User: The target is a NUDIX hydrolase from Actinomycetes, and the binder is an antibody Fv.
Target sequence: MLMIHKTDNDRWALPGGGHEPGESIGDTVVREVKEETGYDVEVETITGTYTNPHHVMAYDDGEVRQQFSIAFRARLVGGDKRTSSESDVVEWLTRAQIEALNLHPSMRLRLDHALQDTGRPFIG
Starting heavy (H:) and light (L:) chains, each numbered sequentially: VH: EVQLVESGGGLIQPGGSLRLSCVVSGFDFKYNSISWIRQAPGKGLEWVSVITNDGRTDYADSVKGRFTISRDSSQNTLYLQMNSLRAEDTAVYYCARQNPRRNAWGQGTLVTVSS VL: DIQMTQSPSPLSASVGDRVTITCQASQDIDDYLNWYQQKPGKAPKLLIHDASFLQAGVPSRFSGSGSGTDFTFTISSLQPEDIATYYCQQSLRLRWTFGGGTKVEIK

A model of the two together, with the target as the first chain:
Amino acid sequence: MLMIHKTDNDRWALPGGGHEPGESIGDTVVREVKEETGYDVEVETITGTYTNPHHVMAYDDGEVRQQFSIAFRARLVGGDKRTSSESDVVEWLTRAQIEALNLHPSMRLRLDHALQDTGRPFIG
Amino acid sequence: EVQLVESGGGLIQPGGSLRLSCVVSGFDFKYNSISWIRQAPGKGLEWVSVITNDGRTDYADSVKGRFTISRDSSQNTLYLQMNSLRAEDTAVYYCARQNPRRNAWGQGTLVTVSS
Amino acid sequence: DIQMTQSPSPLSASVGDRVTITCQASQDIDDYLNWYQQKPGKAPKLLIHDASFLQAGVPSRFSGSGSGTDFTFTISSLQPEDIATYYCQQSLRLRWTFGGGTKVEIK
């Protein structure tokens, strides 16, 4: 499993990031993986969707937002490992190595779902 | 399992220096950050300093320029060099692992700065 | 720095009472909030990480909730061994900040 270490909170995470206007969600995955890890990937399938219904962002102008995440399985097709401004370590880690890492519970959930062979994405 | 053991505390006069040690076992500095946290007698917890897995450091404003965090990975030991000590540095000093699932604190070492 | 405001500061309750402690962050910390228990002369012990996840071996009477800026720690039925000081702590940033603590006493 490809993992990155975040510089600002000392946590490990799956590669990823936010969608930007003008790209598809699949383009987001390819771009963010390239930016954070240096690897080129092809998106294969969705492994799950994830929300925290209790985390709502309210802004001074009255706007209210709630985030969600989409996790994907992707295949390595090229590129060379590198770090980014947001990550200081990029590593291929075994499941056993990942168990010892400082991960947020939401990342562990996504990893568990990605490693299960259910044939259907998690919907949350 | 995971253990952190602090040592090096004691009584020191203002302006003096001490070096605290934290011997760790059960994890690797390469994948973990470690912090110093202190607690003055009868007071709350105060973060002091951190060293990250890649060796970056940060300090509370109250100690910046006087305290230096370091580590020796070959000895599994974290250090806090404390210079120009003041009465307000009197506290129990803990080292702690920044990993929620494997959170671990040492039992602390007392530093008393008194004339 | 992210300021953590904890209340009530001292708290007295009877055995069996429901105890509630609140913690407010000065900015959105998502759910990056921990709860610690500290007994006199001991190091702090992590009870709850990331707002709501109990550490292994922590009794189920302890719980946590919240996200963003407002968080709640609850003891559903206070036991004599729960006499301690409780601290919240944000873990969004490497520069950890702690609430001022809540000393829980038995009436």
All structures and binding effects discussed here come from computational prediction; none was measured at the bench. The first mutant combines H:S33H in CDR-H1 with L:D50E in CDR-L2. How does it compare with the template, here the starting design?

Model: It ranks far worse, so the template stays as it is. In the template, H:Ser33 hydrogen-bonds to the target's Asp10, while L:Asp50 forms a salt bridge with the target's Arg11 and packs against its His104 and Pro105. The model finds no reliable placement for the mutant, so there are no new contacts to compare. L:Glu50 keeps the negative charge, so charge loss cannot be the reason; the extra bulk at either site may be, but the pair can't be separated.

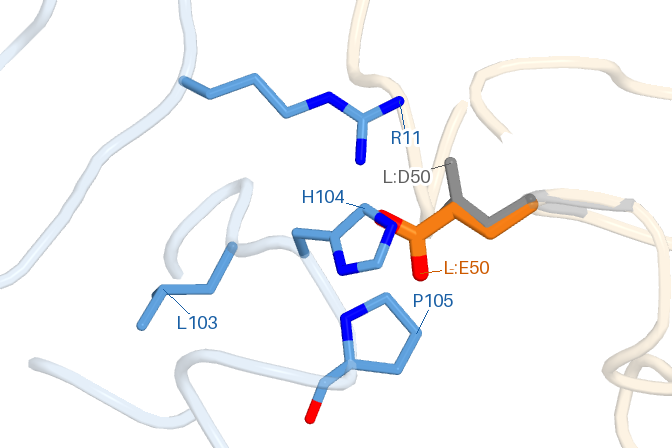
L:D50E laid onto the earlier pose, near target residues Arg11, His104 and Pro105, with the old side chain gray, the new one orange and the target blue. Each close-up shows one of several predicted models, with close polar atoms joined by dashes; the text goes by what most predictions agree on, which may be fewer bonds.

User: Next, four mutations together: H:S33E, H:N99Q and H:R101E on the heavy chain, and L:Y32L on the light. What happens?

Model: This mutant also scores far below the template and is dropped. H:Asn99 hydrogen-bonds to the backbone of the target's Ala100, H:Arg101 pairs with the target's Glu99, and L:Tyr32 packs on the target's Arg11 and His104. Again the mutant's pose is too uncertain to read. Two of the changes place an acid beside a target acid, H:Glu33 near Asp10 and H:Glu101 near Glu99, so charge repulsion is a likely contributor, though no single mutation can be blamed.

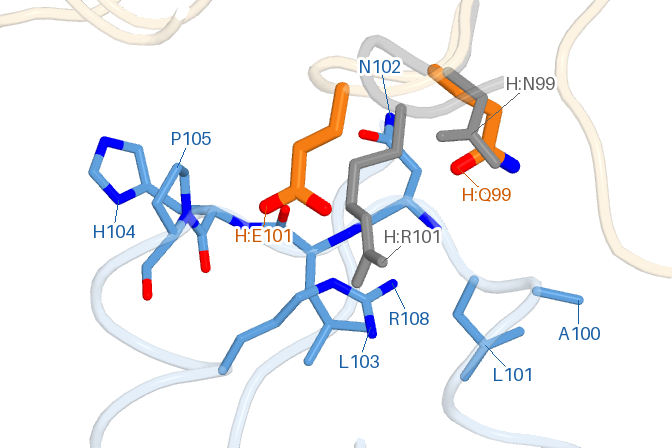
H:R101E and H:N99Q laid onto the earlier pose, near target residues Ala100, Asn102 and Arg108.

User: What if H:Ser33 is changed alone, as H:S33G?

Model: Predicted binding is essentially unchanged, and the template keeps its serine. Glycine has no side chain to replace the serine's hydrogen bond to the target's Asp10, but the backbone hydrogen bond at this position remains. H:Asn53 also gains packing on the target's His5. The serine side chain therefore seems to contribute little by itself.

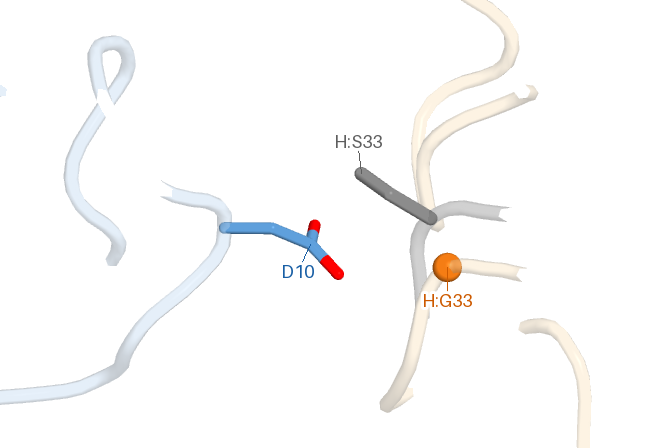
H:S33G beside the target's Asp10.

User: Now H:N53V, in CDR-H2?

Model: This one ranks better, and H:Val53 enters the template. H:Asn53 made a hydrogen bond to the target's His5; valine gives that up and packs against the same histidine. A compact nonpolar side chain probably suits this spot better than a polar amide.

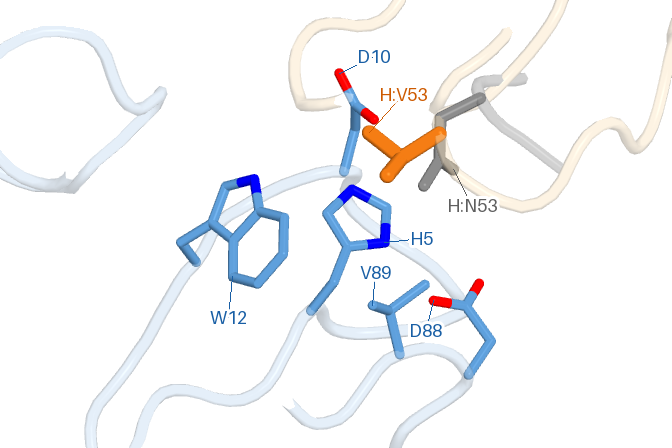
H:N53V near target residues His5, Trp12, Asp88 and Val89.

User: Back to the light chain: L:D50G, by itself?

Model: Predicted binding is greatly reduced, so L:Asp50 stays. Glycine has no charge to pair with the target's Arg11 and no side chain to cover His104 and Pro105. The model no longer gives a trustworthy pose. With nothing else altered, the drop belongs to this position, and the lost salt bridge is the likeliest reason.

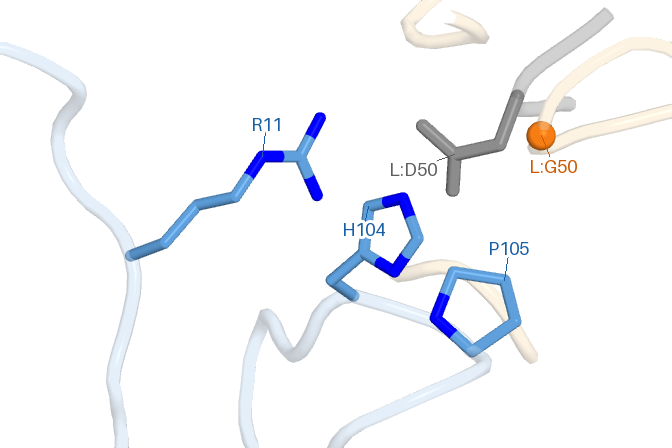
L:D50G near target residues Arg11, His104 and Pro105.

User: H:Val53 is now in the template. What does H:V53Q do?

Model: It falls far below the template, and valine is kept. H:Gln53 both hydrogen-bonds to and packs on the target's His5, so the local contacts look richer. Elsewhere, though, H:Tyr31 loses a backbone hydrogen bond to the target's Trp12, H:Asp54 loses packing on Asp88, and H:Arg56 loses a hydrogen bond to the backbone of Thr7. The longer polar side chain may disturb its surroundings, but these contacts don't fully account for so large a drop.

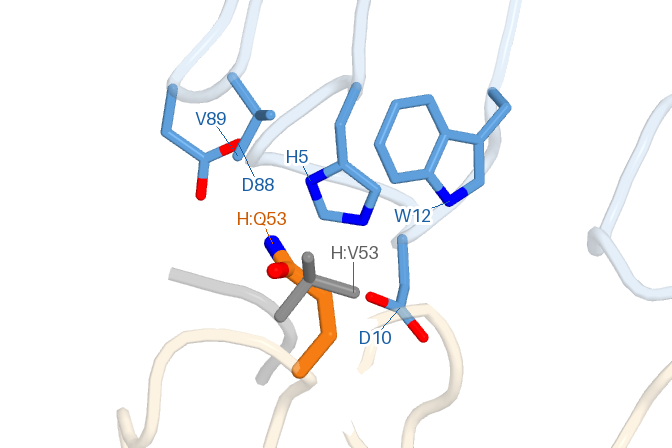
H:V53Q near target residues His5, Trp12 and Asp88.

User: And H:R102H in CDR-H3 together with L:L92F in CDR-L3?

Model: The pair scores above the template, and both mutations are carried forward. H:Arg102 had only marginal contact with the target's Glu99, whereas H:His102 hydrogen-bonds to that residue's backbone. L:Phe92, like the leucine before it, stays at the fringe of the target's Asp8 and Asn9, while neighbouring L:Tyr32 gains packing on Asn9. The new histidine contact may help, but the two mutations were never tested apart.

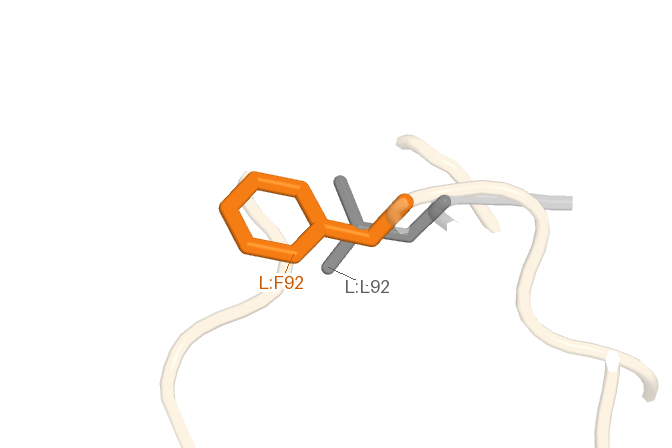
L:L92F, with no target residue close enough to be drawn.

User: Two positions along that loop, what about L:L94R?

Model: It ranks level with the template, which keeps leucine. L:Arg94 swaps packing on the target's Asp10 for a hydrogen bond to the backbone of Thr7, and the backbone hydrogen bond with Asp8 survives. H:Gln98 gains a hydrogen bond to Asp10, but H:Arg56 loses its salt bridge with the target's Asp88. Gains and losses appear roughly to cancel.

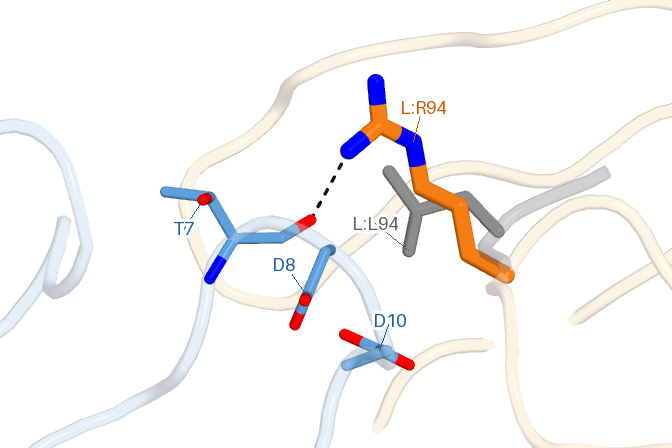
L:L94R near target residues Thr7, Asp8 and Asp10.

User: Another group of four: H:S33R, H:Q98L, H:R101H and L:D50L?

Model: Far worse than the template, and none is kept. The prediction again offers no dependable pose. L:Leu50 cannot form the salt bridge with the target's Arg11, which may well matter, since removing that aspartate alone was also very costly. H:Gln98 and H:Arg101 normally contact the target's Asn102 and Glu99, but what their replacements contribute is hidden within the group.

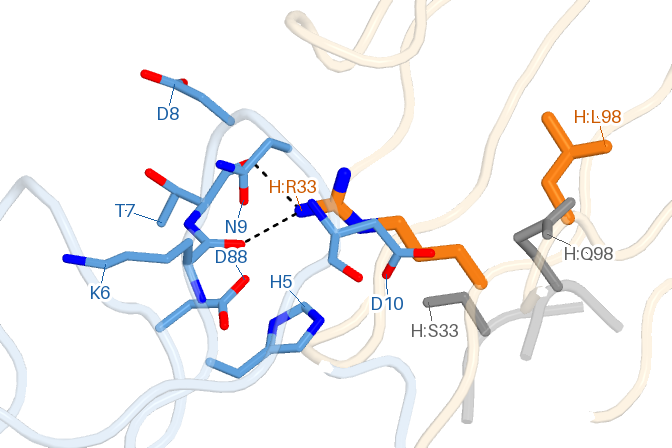
H:S33R and H:Q98L near target residues Asp8, Asn9, Asp10 and Asp88.

User: What of H:P100L in CDR-H3 with L:D31P in CDR-L1?

Model: Predicted binding drops steeply, and the template is unchanged. H:Leu100 exchanges packing on the target's Asn102 for a backbone hydrogen bond to it. L:Pro31 still packs on the target's His104 but loses the aspartate's hydrogen bond. H:Arg101 gains hydrogen bonds to the backbones of Glu99 and Leu101 while losing its packing on Arg108. The lost polar contact at His104 may hurt, yet the contacts alone don't explain the size of the fall, or which mutation drives it.

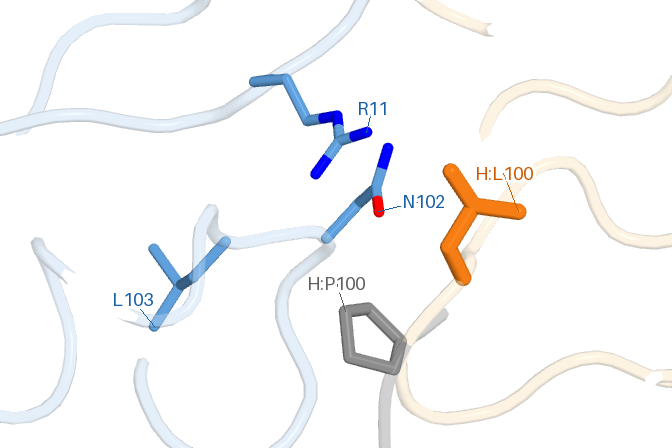
H:P100L near target residues Arg11, Asn102 and Leu103.

User: Then H:Y31W, with L:Y32K?

Model: It ranks worse, though not drastically, and both tyrosines stay. H:Trp31 keeps its packing on the target's Trp12 and Leu93, trading Leu101 for Glu91. L:Lys32 retains packing only on His104, losing Asn9 and Arg11. Putting a positive lysine near the target's Arg11 is a plausible handicap, but the tryptophan's share is unknown.

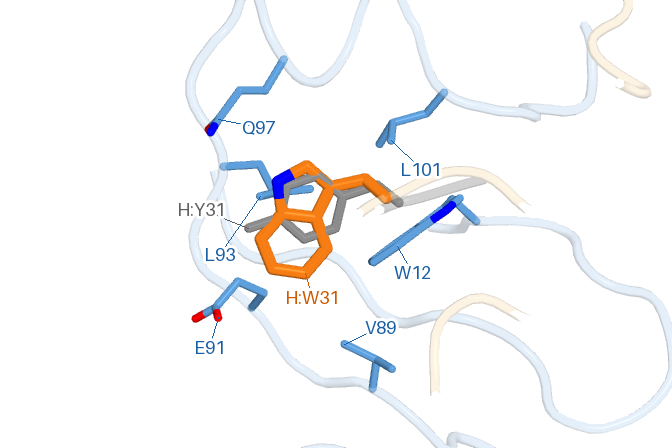
H:Y31W near target residues Trp12, Glu91, Leu93 and Leu101.

User: How does H:Q98N do alone?

Model: Predicted binding is about the same, so glutamine remains for now. H:Asn98 keeps the backbone hydrogen bond to the target's Asn102 and adds one to Asp10. H:Pro100 loses its packing on Asn102, while H:Asn99 gains some there. The shorter amide is evidently tolerated, with its new contact offset elsewhere.

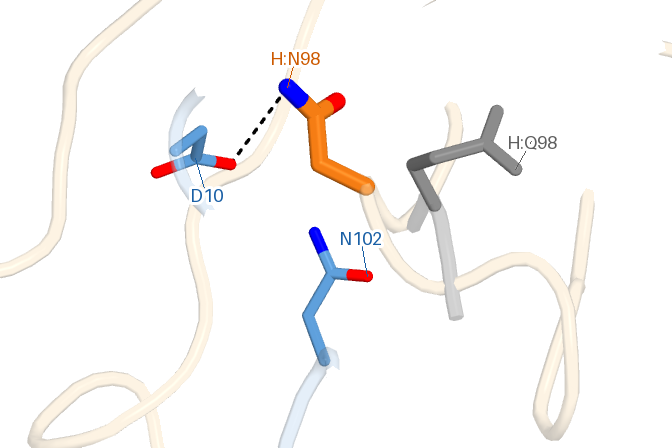
H:Q98N near target residues Asp10 and Asn102.

User: Four more: H:S33W, H:V53N, H:D54E and L:F53T?

Model: The mutant lands far below the template and is discarded. H:Trp33 packs across the target's His5, Thr7, Asp8, Asn9 and Asp10, yet that broad contact brings no predicted benefit. H:Asn53 loses the valine's packing on His5, H:Glu54 is still an acid facing the target's Asp88, and L:Thr53 still touches Pro105. L:Tyr32 loses its packing on Asn9 and Arg11. The bulky tryptophan may push neighbours out of place, but the four effects can't be divided.

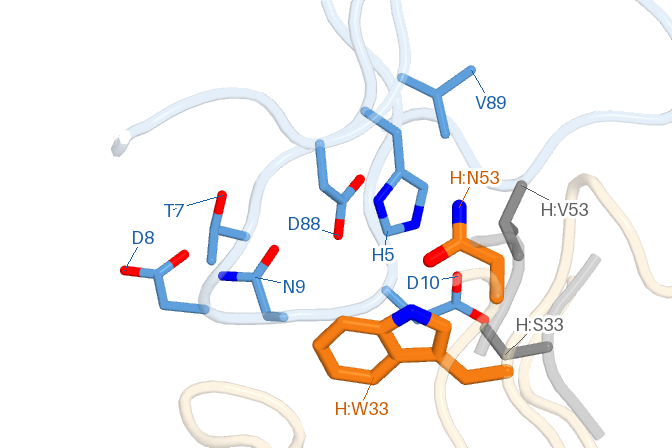
H:S33W and H:V53N near target residues His5, Thr7, Asp10 and Asp88.

User: And H:D54S, H:Q98N, L:F53Y and L:L94R in one mutant?

Model: It ranks better, and all four join the template. H:Ser54 replaces an acid that sat close to the target's Asp88 and now hydrogen-bonds to it. H:Asn98 and L:Arg94 regain the hydrogen bonds seen when each was tried alone, to Asp10 and to the backbone of Thr7. L:Tyr53 still packs on Pro105. Since those two were neutral singly, relief of the like charge at H:54 is a reasonable guess, but L:Tyr53 or the combination could equally matter.

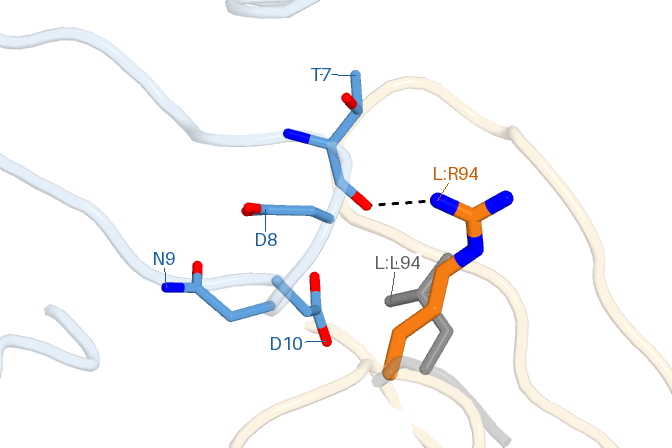
L:L94R near target residues Thr7, Asp8, Asn9 and Asp10.

User: On that template, what do H:N32D and H:S33G do together?

Model: Predicted binding is unchanged, and the template stands. H:Gly33 loses the serine's hydrogen bond to the target's Asp10, but the backbone of H:Val53 gains one there. H:Asp32 remains peripheral, as asparagine was. L:Ser91 loses its hydrogen bond to the target's Arg11, while H:Arg101 gains one to the backbone of Glu99. The changes seem to balance.

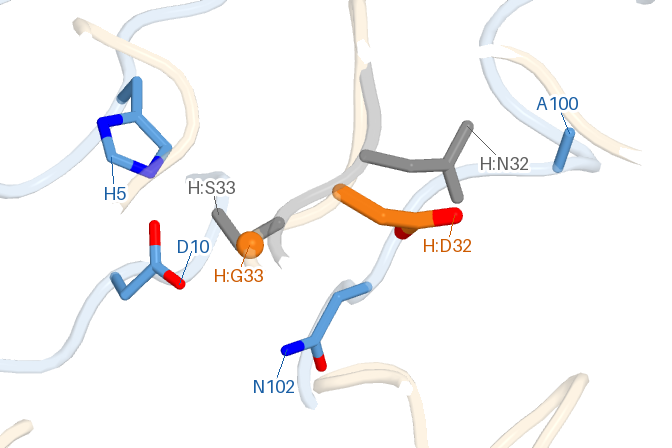
H:S33G and H:N32D near target residues Asp10, Ala100 and Asn102.

User: Which design comes out best overall?

Model: The template from the mutant before this last one. It carries H:N53V, H:D54S, H:Q98N, H:R102H, L:F53Y, L:L92F and L:L94R, and ranks far better than the starting design, with a confidently predicted interface.
Final heavy and light chains: VH: EVQLVESGGGLIQPGGSLRLSCVVSGFDFKYNSISWIRQAPGKGLEWVSVITVSGRTDYADSVKGRFTISRDSSQNTLYLQMNSLRAEDTAVYYCARNNPRHNAWGQGTLVTVSS VL: DIQMTQSPSPLSASVGDRVTITCQASQDIDDYLNWYQQKPGKAPKLLIHDASYLQAGVPSRFSGSGSGTDFTFTISSLQPEDIATYYCQQSFRRRWTFGGGTKVEIK

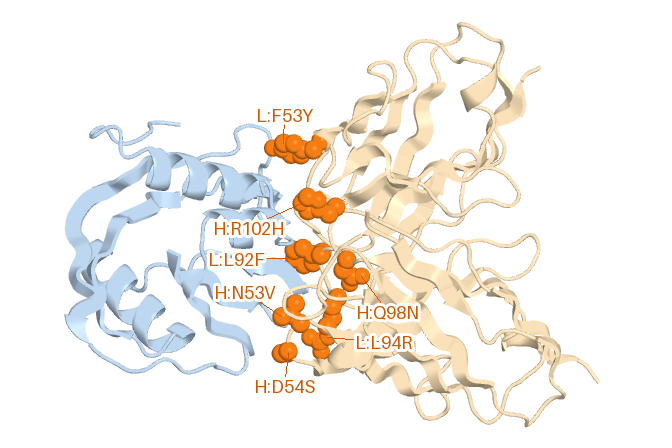
The whole final complex, target pale blue and binder pale orange, with the changed side chains as orange spheres.

User: So what does this target want from a binder?

Model: The predictions most clearly favor an aspartate at L:50, facing the target's Arg11: glycine alone is very costly, and glutamate and leucine both appear in mutants that fail badly. At H:53, beside His5, they favor small, nonpolar valine over asparagine or glutamine.

At H:33, near Asp10, small is enough. Glycine matches serine, while histidine, glutamate, arginine and tryptophan occur only in heavily penalised groups. At H:54, facing Asp88, uncharged serine looks preferable to an acid, though it was tested only in company.

With similar doubt, keep H:Arg101 for Glu99, H:Tyr31 for Trp12 and Leu93, L:Tyr32 for Arg11 and His104, and L:Asp31 for His104. An aromatic at L:53 suits Pro105. H:98 accepts either amide, and L:94 either leucine or arginine. H:His102 and L:Phe92 are favored only as a pair. L:Asp28 and L:Asp30, which hydrogen-bond to His55, were never varied, so their importance is open.

Above all, avoid acids facing the target's Asp10, Asp88 or Glu99, avoid losing the acid that faces Arg11, and don't assume that more contacts mean a better predicted binder.